# Reading a minibinder's interface with a Ruminococcus hydrolase

Our target is a haloacid dehalogenase-like hydrolase from Ruminococcus. The site is a largely helical, hydrophobic surface bordered by loops and charged side chains.

Target sequence: MKVFDFDNTIYRGESGLHFAFYMIKHNKKIIRYIPKILVTAVKYELCWVSKEKLESIINSIFAGVLDGTESPEELAAPFWEKRTDRLHQNILSLIEPEDVIISASPVFLLDCIREYLKTDHIIGTEMDVGAKKITWFNFGDNKVKRYTEQYGDRKIDAFYTDSYNDKAMMEIAEEVYIVKKGVPMKLTKRSK

Starting minibinder, 63 residues: QEDEETKEDLITALITARAATDLLKKAKKKGKKLSPFTVFVISFALKLTKKVVSEFLDDDDDQ

Predicted structure:
């Protein structure tokens, strides 16, 4: 079984960033929330806000973003209309039905292009748009945590990613490939 | 007008993003371990703000 990151691996660029910009084009008032999240992130780093308060503030920002715009889910389909050419076909050709795509991007965003993804197994950031809440941030160690919850200790024969930032995922994979501009290059690992 | 409010919002976002980035750089220089989540959020917000400034405050075109 193989595991593929999405951004800068399957998709040329950062899909979450591209989608955030797309949403701003539809509602420029979203820009006002950028200072709020920045200040909140700094306060969290300084331990001035608890994790619970951080989550509350993030959810209130998410609710505010939704209040004046089309539903993010309704924006996802037209977002992809001009961006499917960003999918690296040579990486997609490596994906088999049992393989897993793992991403920090929202699952609802990837759901719109499932016909291109060769697998139904997607792990991503989970959102309840109706409740206006982010229910799971699939970032950092959370990628390994969610993978393990769904697949246990099932062997990862190869992990495809664009950088060294997913160290926890890299450690549990037998082989790692670093993808640059859609070209996978095998990373030499120390043998366990 | 709406365009002027947007420019004010972008200026505020850019100033805030640069200030947050500078604070992280100073903390890193002092050897502080920064939360990967905080680094991601601030980097993401800075990238987004720069892209919006490039696209909306330039009168060239909107792509």
């Amino acid at each position: 079984m193989k595991v593929f990151d999405f951004d800068n691996t399957i998709y040329r660029g950062e899909s979450g960033l591209h989608f955030a910009f797309y949403m701003i084009k539809h509602n420029k008032k979203i820009i006002r929330y950028i200072p709020k999240i920045l200040v909140t992130a700094v306060k969290y780093e300084l331990c001035w806000v608890s994790k619970e308060k951080l989550e509350s503030i993030i959810n209130s920002i998410f609710a505010g973003v939704l209040d004046g715009t089309e539903s993010p889910e309704e924006l996802a389909a037209p977002f992809w209309e001009k961006r499917t050419d960003r999918l690296h076909q040579n990486i997609l050709s490596l994906i088999e039905p049992e393989d897993v795509i793992i991403s920090a991007s929202p699952v609802f965003l990837l759901d719109c292009i499932r016909e291109y993804l060769k697998t139904d197994h997607i792990i991503g950031t989970e959102m309840d748009v109706g409740a206006k809440k982010i229910t799971w941030f699939n970032f950092g160690d959370n990628k390994v945590k969610r993978y393990t919850e769904q697949y246990g200790d099932r062997k990862i024969d190869a992990f495809y990613t664009d950088s060294y930032n997913d160290k926890a995922m890299m450690e549990i994979a037998e082989e790692v490939y670093i993808v640059k501009k859609g070209v996978p290059m095998k990373l030499t690992k120390r043998s366990k | 007008q709406e365009d002027e409010e947007t420019k004010e919002d972008l200026i505020t976002a850019l100033i805030t993003a640069r200030a947050a980035t500078d604070l992280l750089k100073k903390a890193k220089k002092k050897g502080k371990k920064l939360s990967p989540f905080t680094v991601f959020v601030i980097s993401f917000a800075l990238k987004l703000t720069k892209k919006v400034v490039s696209e909306f405050l330039d009168d060239d075109d909107d792509q």

The binder lays two helices across the site. All structures and binding changes here come from computational prediction, not measurement. Each variant is built on the best design so far, the template, and compared with it. Substitutions are always in the binder.

## 1. V41L+K51M

In helix 2, V41 touches target I37 and A41, while binder K51 meets target F21. Is this variant predicted to be a poorer binder than the template?

No, about equivalent, so the template stays. L41 keeps only target A41, and M51 adds target L17. The hydrophobic gains and losses may balance.

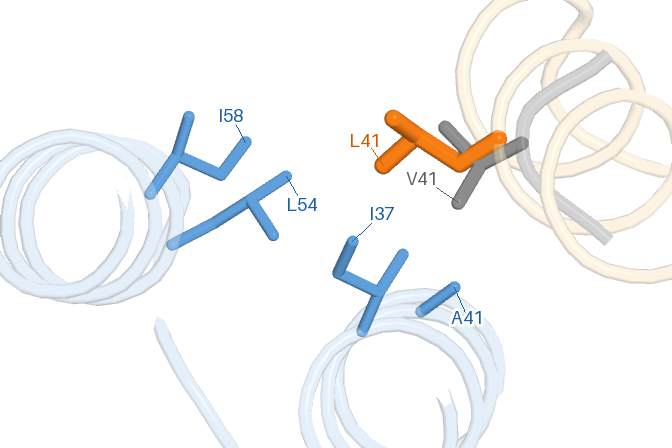
V41L beside target I37, A41, L54 and I58, with the old side chain gray, the new orange and target residues blue. In every panel, a dashed line is a polar contact in that particular model; the text goes by what most predictions agree on, which may be fewer bonds.

## 2. L10F+F44I

Binder L10, in helix 1, touches target I31; F44, in helix 2, covers target G16, L17 and A20. Would we expect this variant to lose grip?

Yes, its predicted grip loosens greatly. F10 adds target K28, but I44 retains only target L17. A short, branched side chain may leave the ring's space unfilled, though either substitution could be responsible.

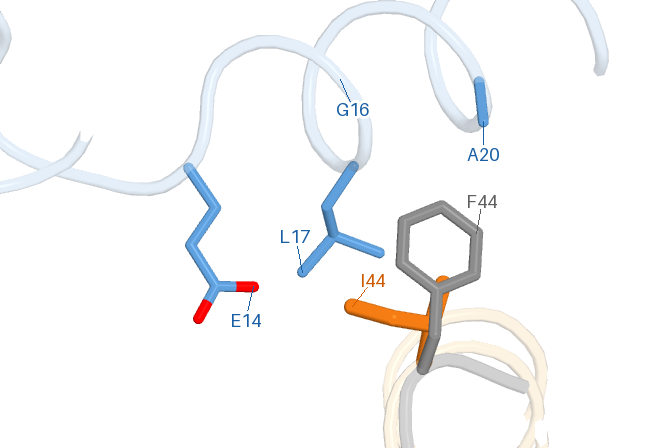
F44I near target E14, G16, L17 and A20.

## 3. L10E+F44L

Again we replace L10, against target I31, and F44, against target G16, L17 and A20. Does this pair render the modelled binder less effective?

Yes, far less. E10 still touches target I31, while L44 trades target G16 for I34. Both variants lacking F44 suffer, suggesting that the ring matters, but a charge beside isoleucine could also be costly.

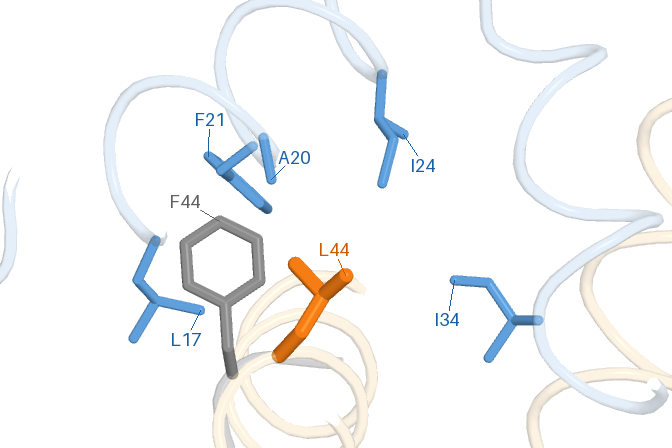
F44L among target L17, A20, F21 and I34, with the old binder laid onto the new pose.

## 4. D3S+L23E

In helix 1, D3 and L23 merely graze target K28 and V42, respectively. Would you call this a gain, a loss or neutral for predicted binding?

Neutral, and neither substitution is kept. S3 has no stable partner, and E23 still only brushes target V42. Both positions probably contribute little here.

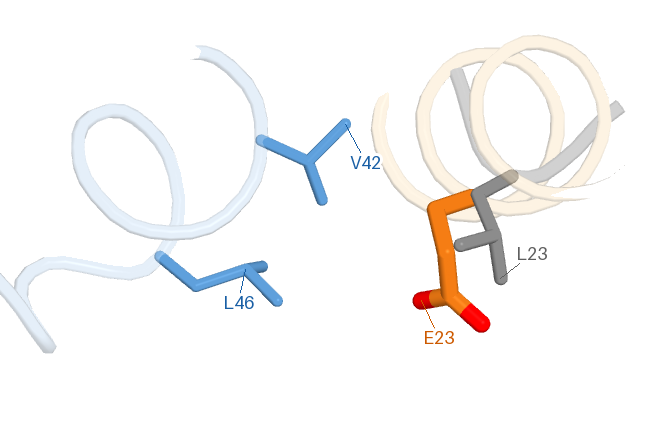
L23E beside target V42 and L46.

## 5. L23F+F40A+L48Y

Binder L23 skims target V42. In helix 2, F40 meets target F139, and L48 nestles among target L17, A20, F21, I24 and I34. How would you describe the impact on binding?

Strongly negative, the prediction says. F23 gains target V42, E45 and L46, but A40 loses target F139. Y48 leaves target L17, A20 and F21 and hydrogen-bonds to the target backbone at N27 and I31. Lost hydrophobic packing plausibly outweighs these additions, though no substitution is isolated.

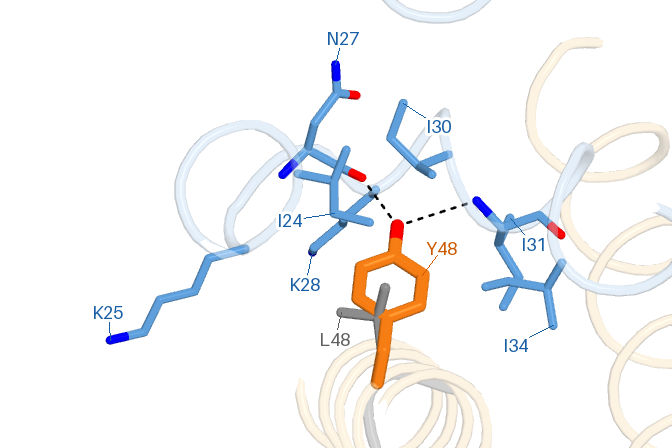
L48Y near target I24, N27, I31 and I34, with the old binder laid onto the new pose.

## 6. E5D+F56Q

Near the binder's ends, E5 forms a salt bridge with target R32, and F56 leans on target K28. Is this pair deleterious to predicted binding?

No, it is neutral, and the template stands. D5 loses the bridge and Q56 hardly reaches target K28, so both contacts appear dispensable.

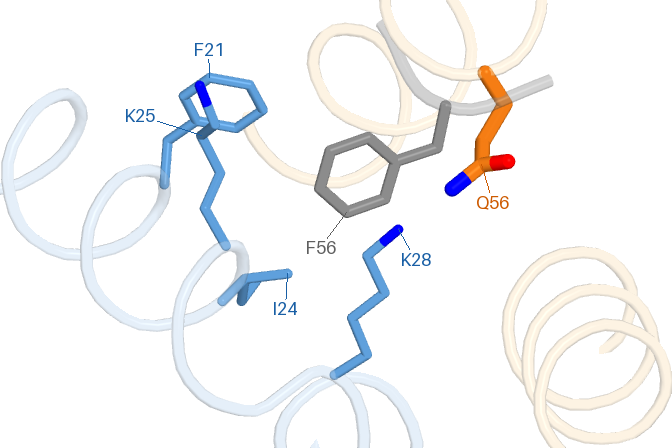
F56Q beside target F21, I24, K25 and K28.

## 7. F37E+T38A+V41L

Early in helix 2, F37 touches target Y44, L54 and I58. T38 meets target A41 and hydrogen-bonds to target E45, while V41 touches target I37 and A41. Is this variant a poorer binder?

No, it is predicted to bind better and becomes the template. E37 forms a salt bridge with target K51 and hydrogen-bonds to target Y44 and the backbone of target D141, despite that residue's like charge. A38 loses its hydrogen bond, while L41 adds target L54 and F139.

Glutamate may satisfy polar partners while leucine takes over some of the ring's packing. V41L brought no gain alongside K51M, so we credit the combination.

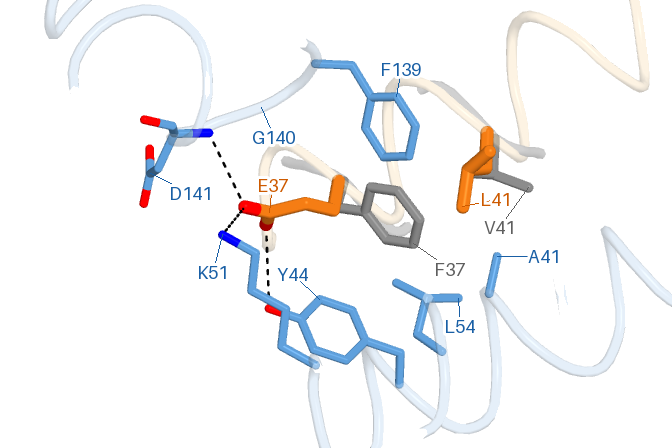
F37E+V41L among target Y44, K51, L54, F139 and D141.

## 8. T12I+L24Y+K47D

In helix 1, T12 and L24 touch target P35 and E45, respectively. In helix 2, K47 pairs with target E14 and touches target L17. Would this variant lose grip?

Yes, its computed grip loosens. I12 keeps its contact, Y24 has no steady partner, and D47 loses the salt bridge. Placing an acid near target E14 is a likely contributor.

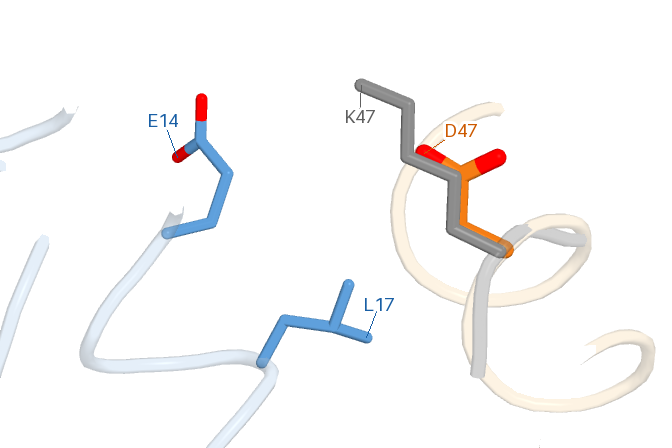
K47D beside target E14 and L17.

## 9. L23F+A38I

Binder L23 now rests on target V42 and L46, and A38 on target E45. Do these substitutions make the binder less effective?

No, it is predicted to be about equally effective, and the template stays. F23 adds target E45, and I38 adds target A41 and Y44, while some other contacts disappear. Tolerance of L23F here points toward F40A or L48Y as the trouble in variant 5.

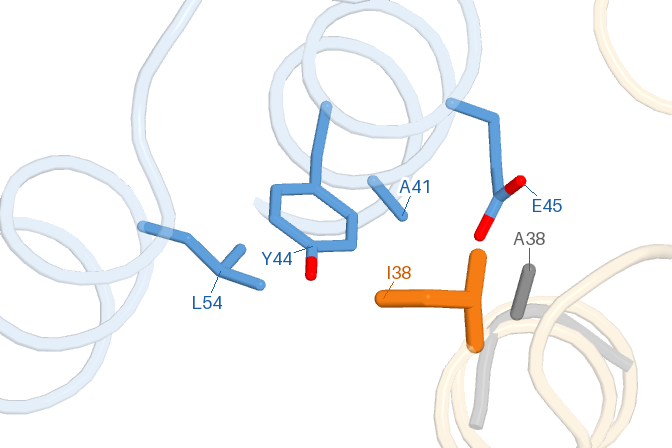
A38I near target A41, Y44, E45 and L54.

## 10. L10F+E37Q

Binder L10 touches target I31, and E37 makes its polar links to target Y44, K51 and D141. Is this a gain, a loss or neutral?

A predicted loss. F10 scarcely reaches target I31. Q37 rests against target Y44 and F139 without the salt bridge or hydrogen bonds. The charge probably matters, although L10F may share the blame.

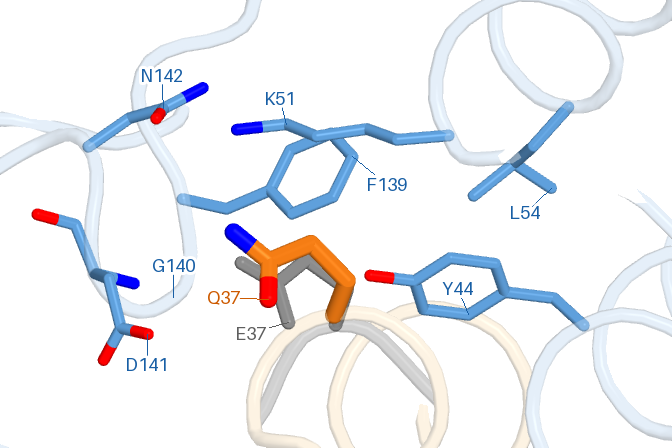
E37Q among target Y44, K51, F139 and D141.

## 11. K51M+F56Y

Binder K51 lies against target F21, and F56 against target F21 and K28. What impact on binding would you expect?

Negligible, according to the prediction, so neither is kept. M51 adds target L17, while Y56 has no lasting contact. Both positions again seem forgiving.

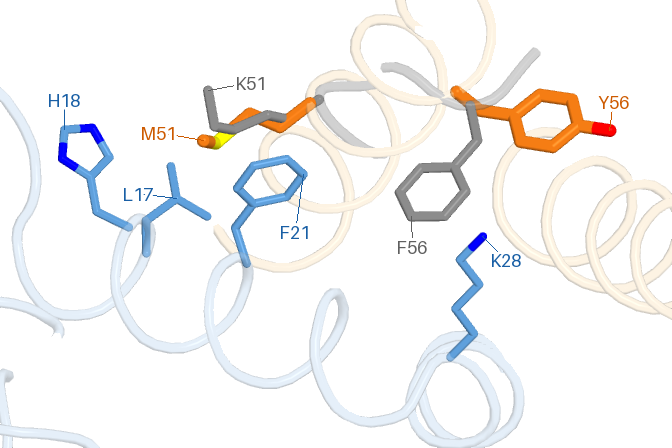
K51M+F56Y near target L17, H18, F21 and K28.

## 12. T12V+S54R

Binder T12 touches target P35; S54, in helix 2, has no regular partner. Is this pair deleterious?

No, predicted binding holds about level, and the template stays. V12, similar in shape to threonine, keeps target P35, and R54 remains unengaged. The hydroxyl at position 12 appears unnecessary.

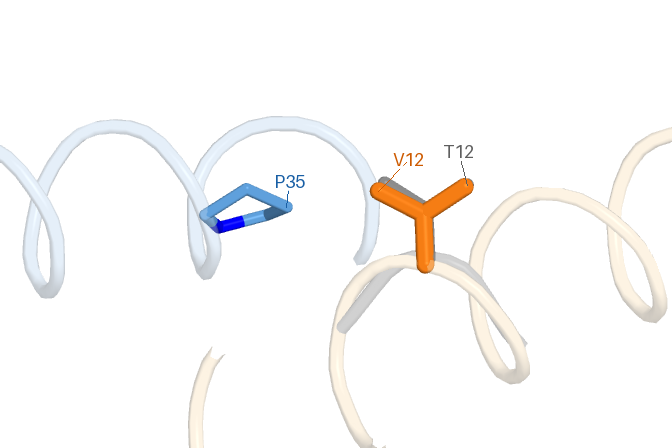
T12V beside target P35.

## 13. D9K+P36K

In helix 1, D9 touches target I31 and forms a salt bridge with target R32. P36, opening helix 2, touches target G140. Is this variant a poorer binder?

Yes, it is predicted to be far poorer. Its placement is too uncertain for contacts to explain why. K9 might repel target R32, or losing proline might unsettle the start of the helix.

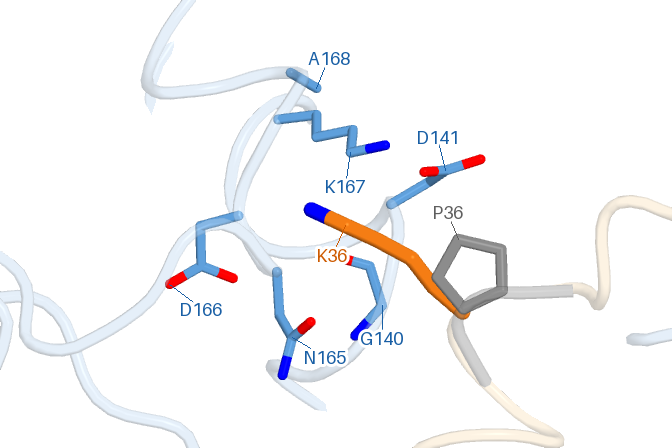
P36K near target G140, D141 and D166, with the variant laid onto the template's pose.

## 14. A27R+S35K

A27, in helix 1, has no steady partner. S35, in the binder's connecting loop, touches target Y44 and hydrogen-bonds to target E45. Would this variant lose grip?

No, its predicted grip tightens, making it the template. R27 reaches target L46 and forms a salt bridge with target E45. K35 keeps the backbone hydrogen bond to target E45, loses the side-chain one, and bonds to the backbone of target Y44. Long, positive side chains seem to suit this acidic spot, though we cannot separate their contributions.

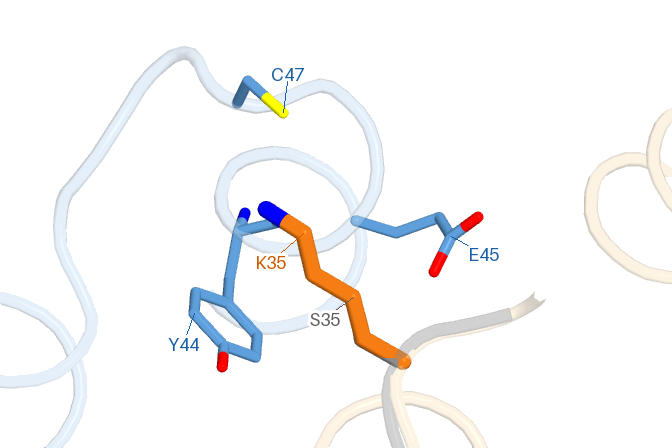
S35K beside target Y44, E45 and C47.

## 15. A45G+F56Y

In helix 2, A45 touches target L38, and F56 now meets target I24, K25 and K28. Does this pair render the binder less effective?

No, it is modelled as about equally effective, and the template stays. G45 only brushes target I34 and L38, and Y56 disengages. The thinner packing does not explain the unchanged outcome.

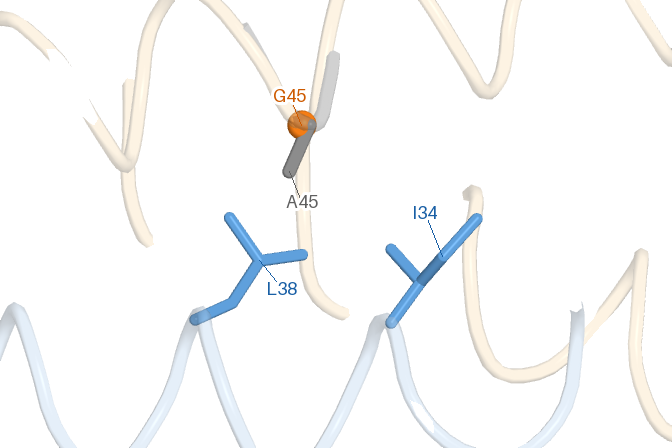
A45G near target I34 and L38.

## What does this target want?

The best design is variant 14, carrying A27R+S35K+F37E+T38A+V41L. It has a confidently modelled interface and better predicted binding than the start.

Final sequence: QEDEETKEDLITALITARAATDLLKKRKKKGKKLKPEAVFLISFALKLTKKVVSEFLDDDDDQ

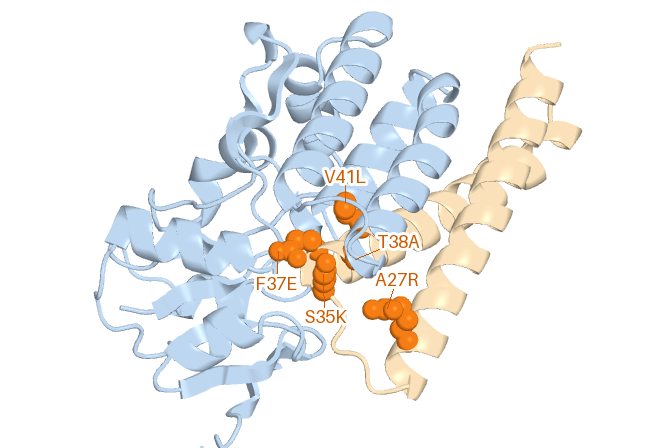
The final complex, with the target pale blue, the binder pale orange and substituted side chains as orange spheres.

The predictions favor a hydrophobic face on helix 2: aromatic F40 against target F139, L41 reaching target L54, aromatic F44 over target G16 and A20, and L48 among target L17, F21 and I34. Around it they favor complementary polar groups: D9 with target R32, E37 with target K51, K47 with target E14, and R27 and K35 around target Y44 and E45.

Binder positions 3, 5, 12, 23, 38, 45, 51, 54 and 56 each tolerate at least one substitution. The predictions argue against shrinking F40 or F44, enlarging L48, replacing L10, neutralizing E37, reversing the charge of D9 or K47, or exchanging P36 for lysine. Each warning is an inference from substitutions made together.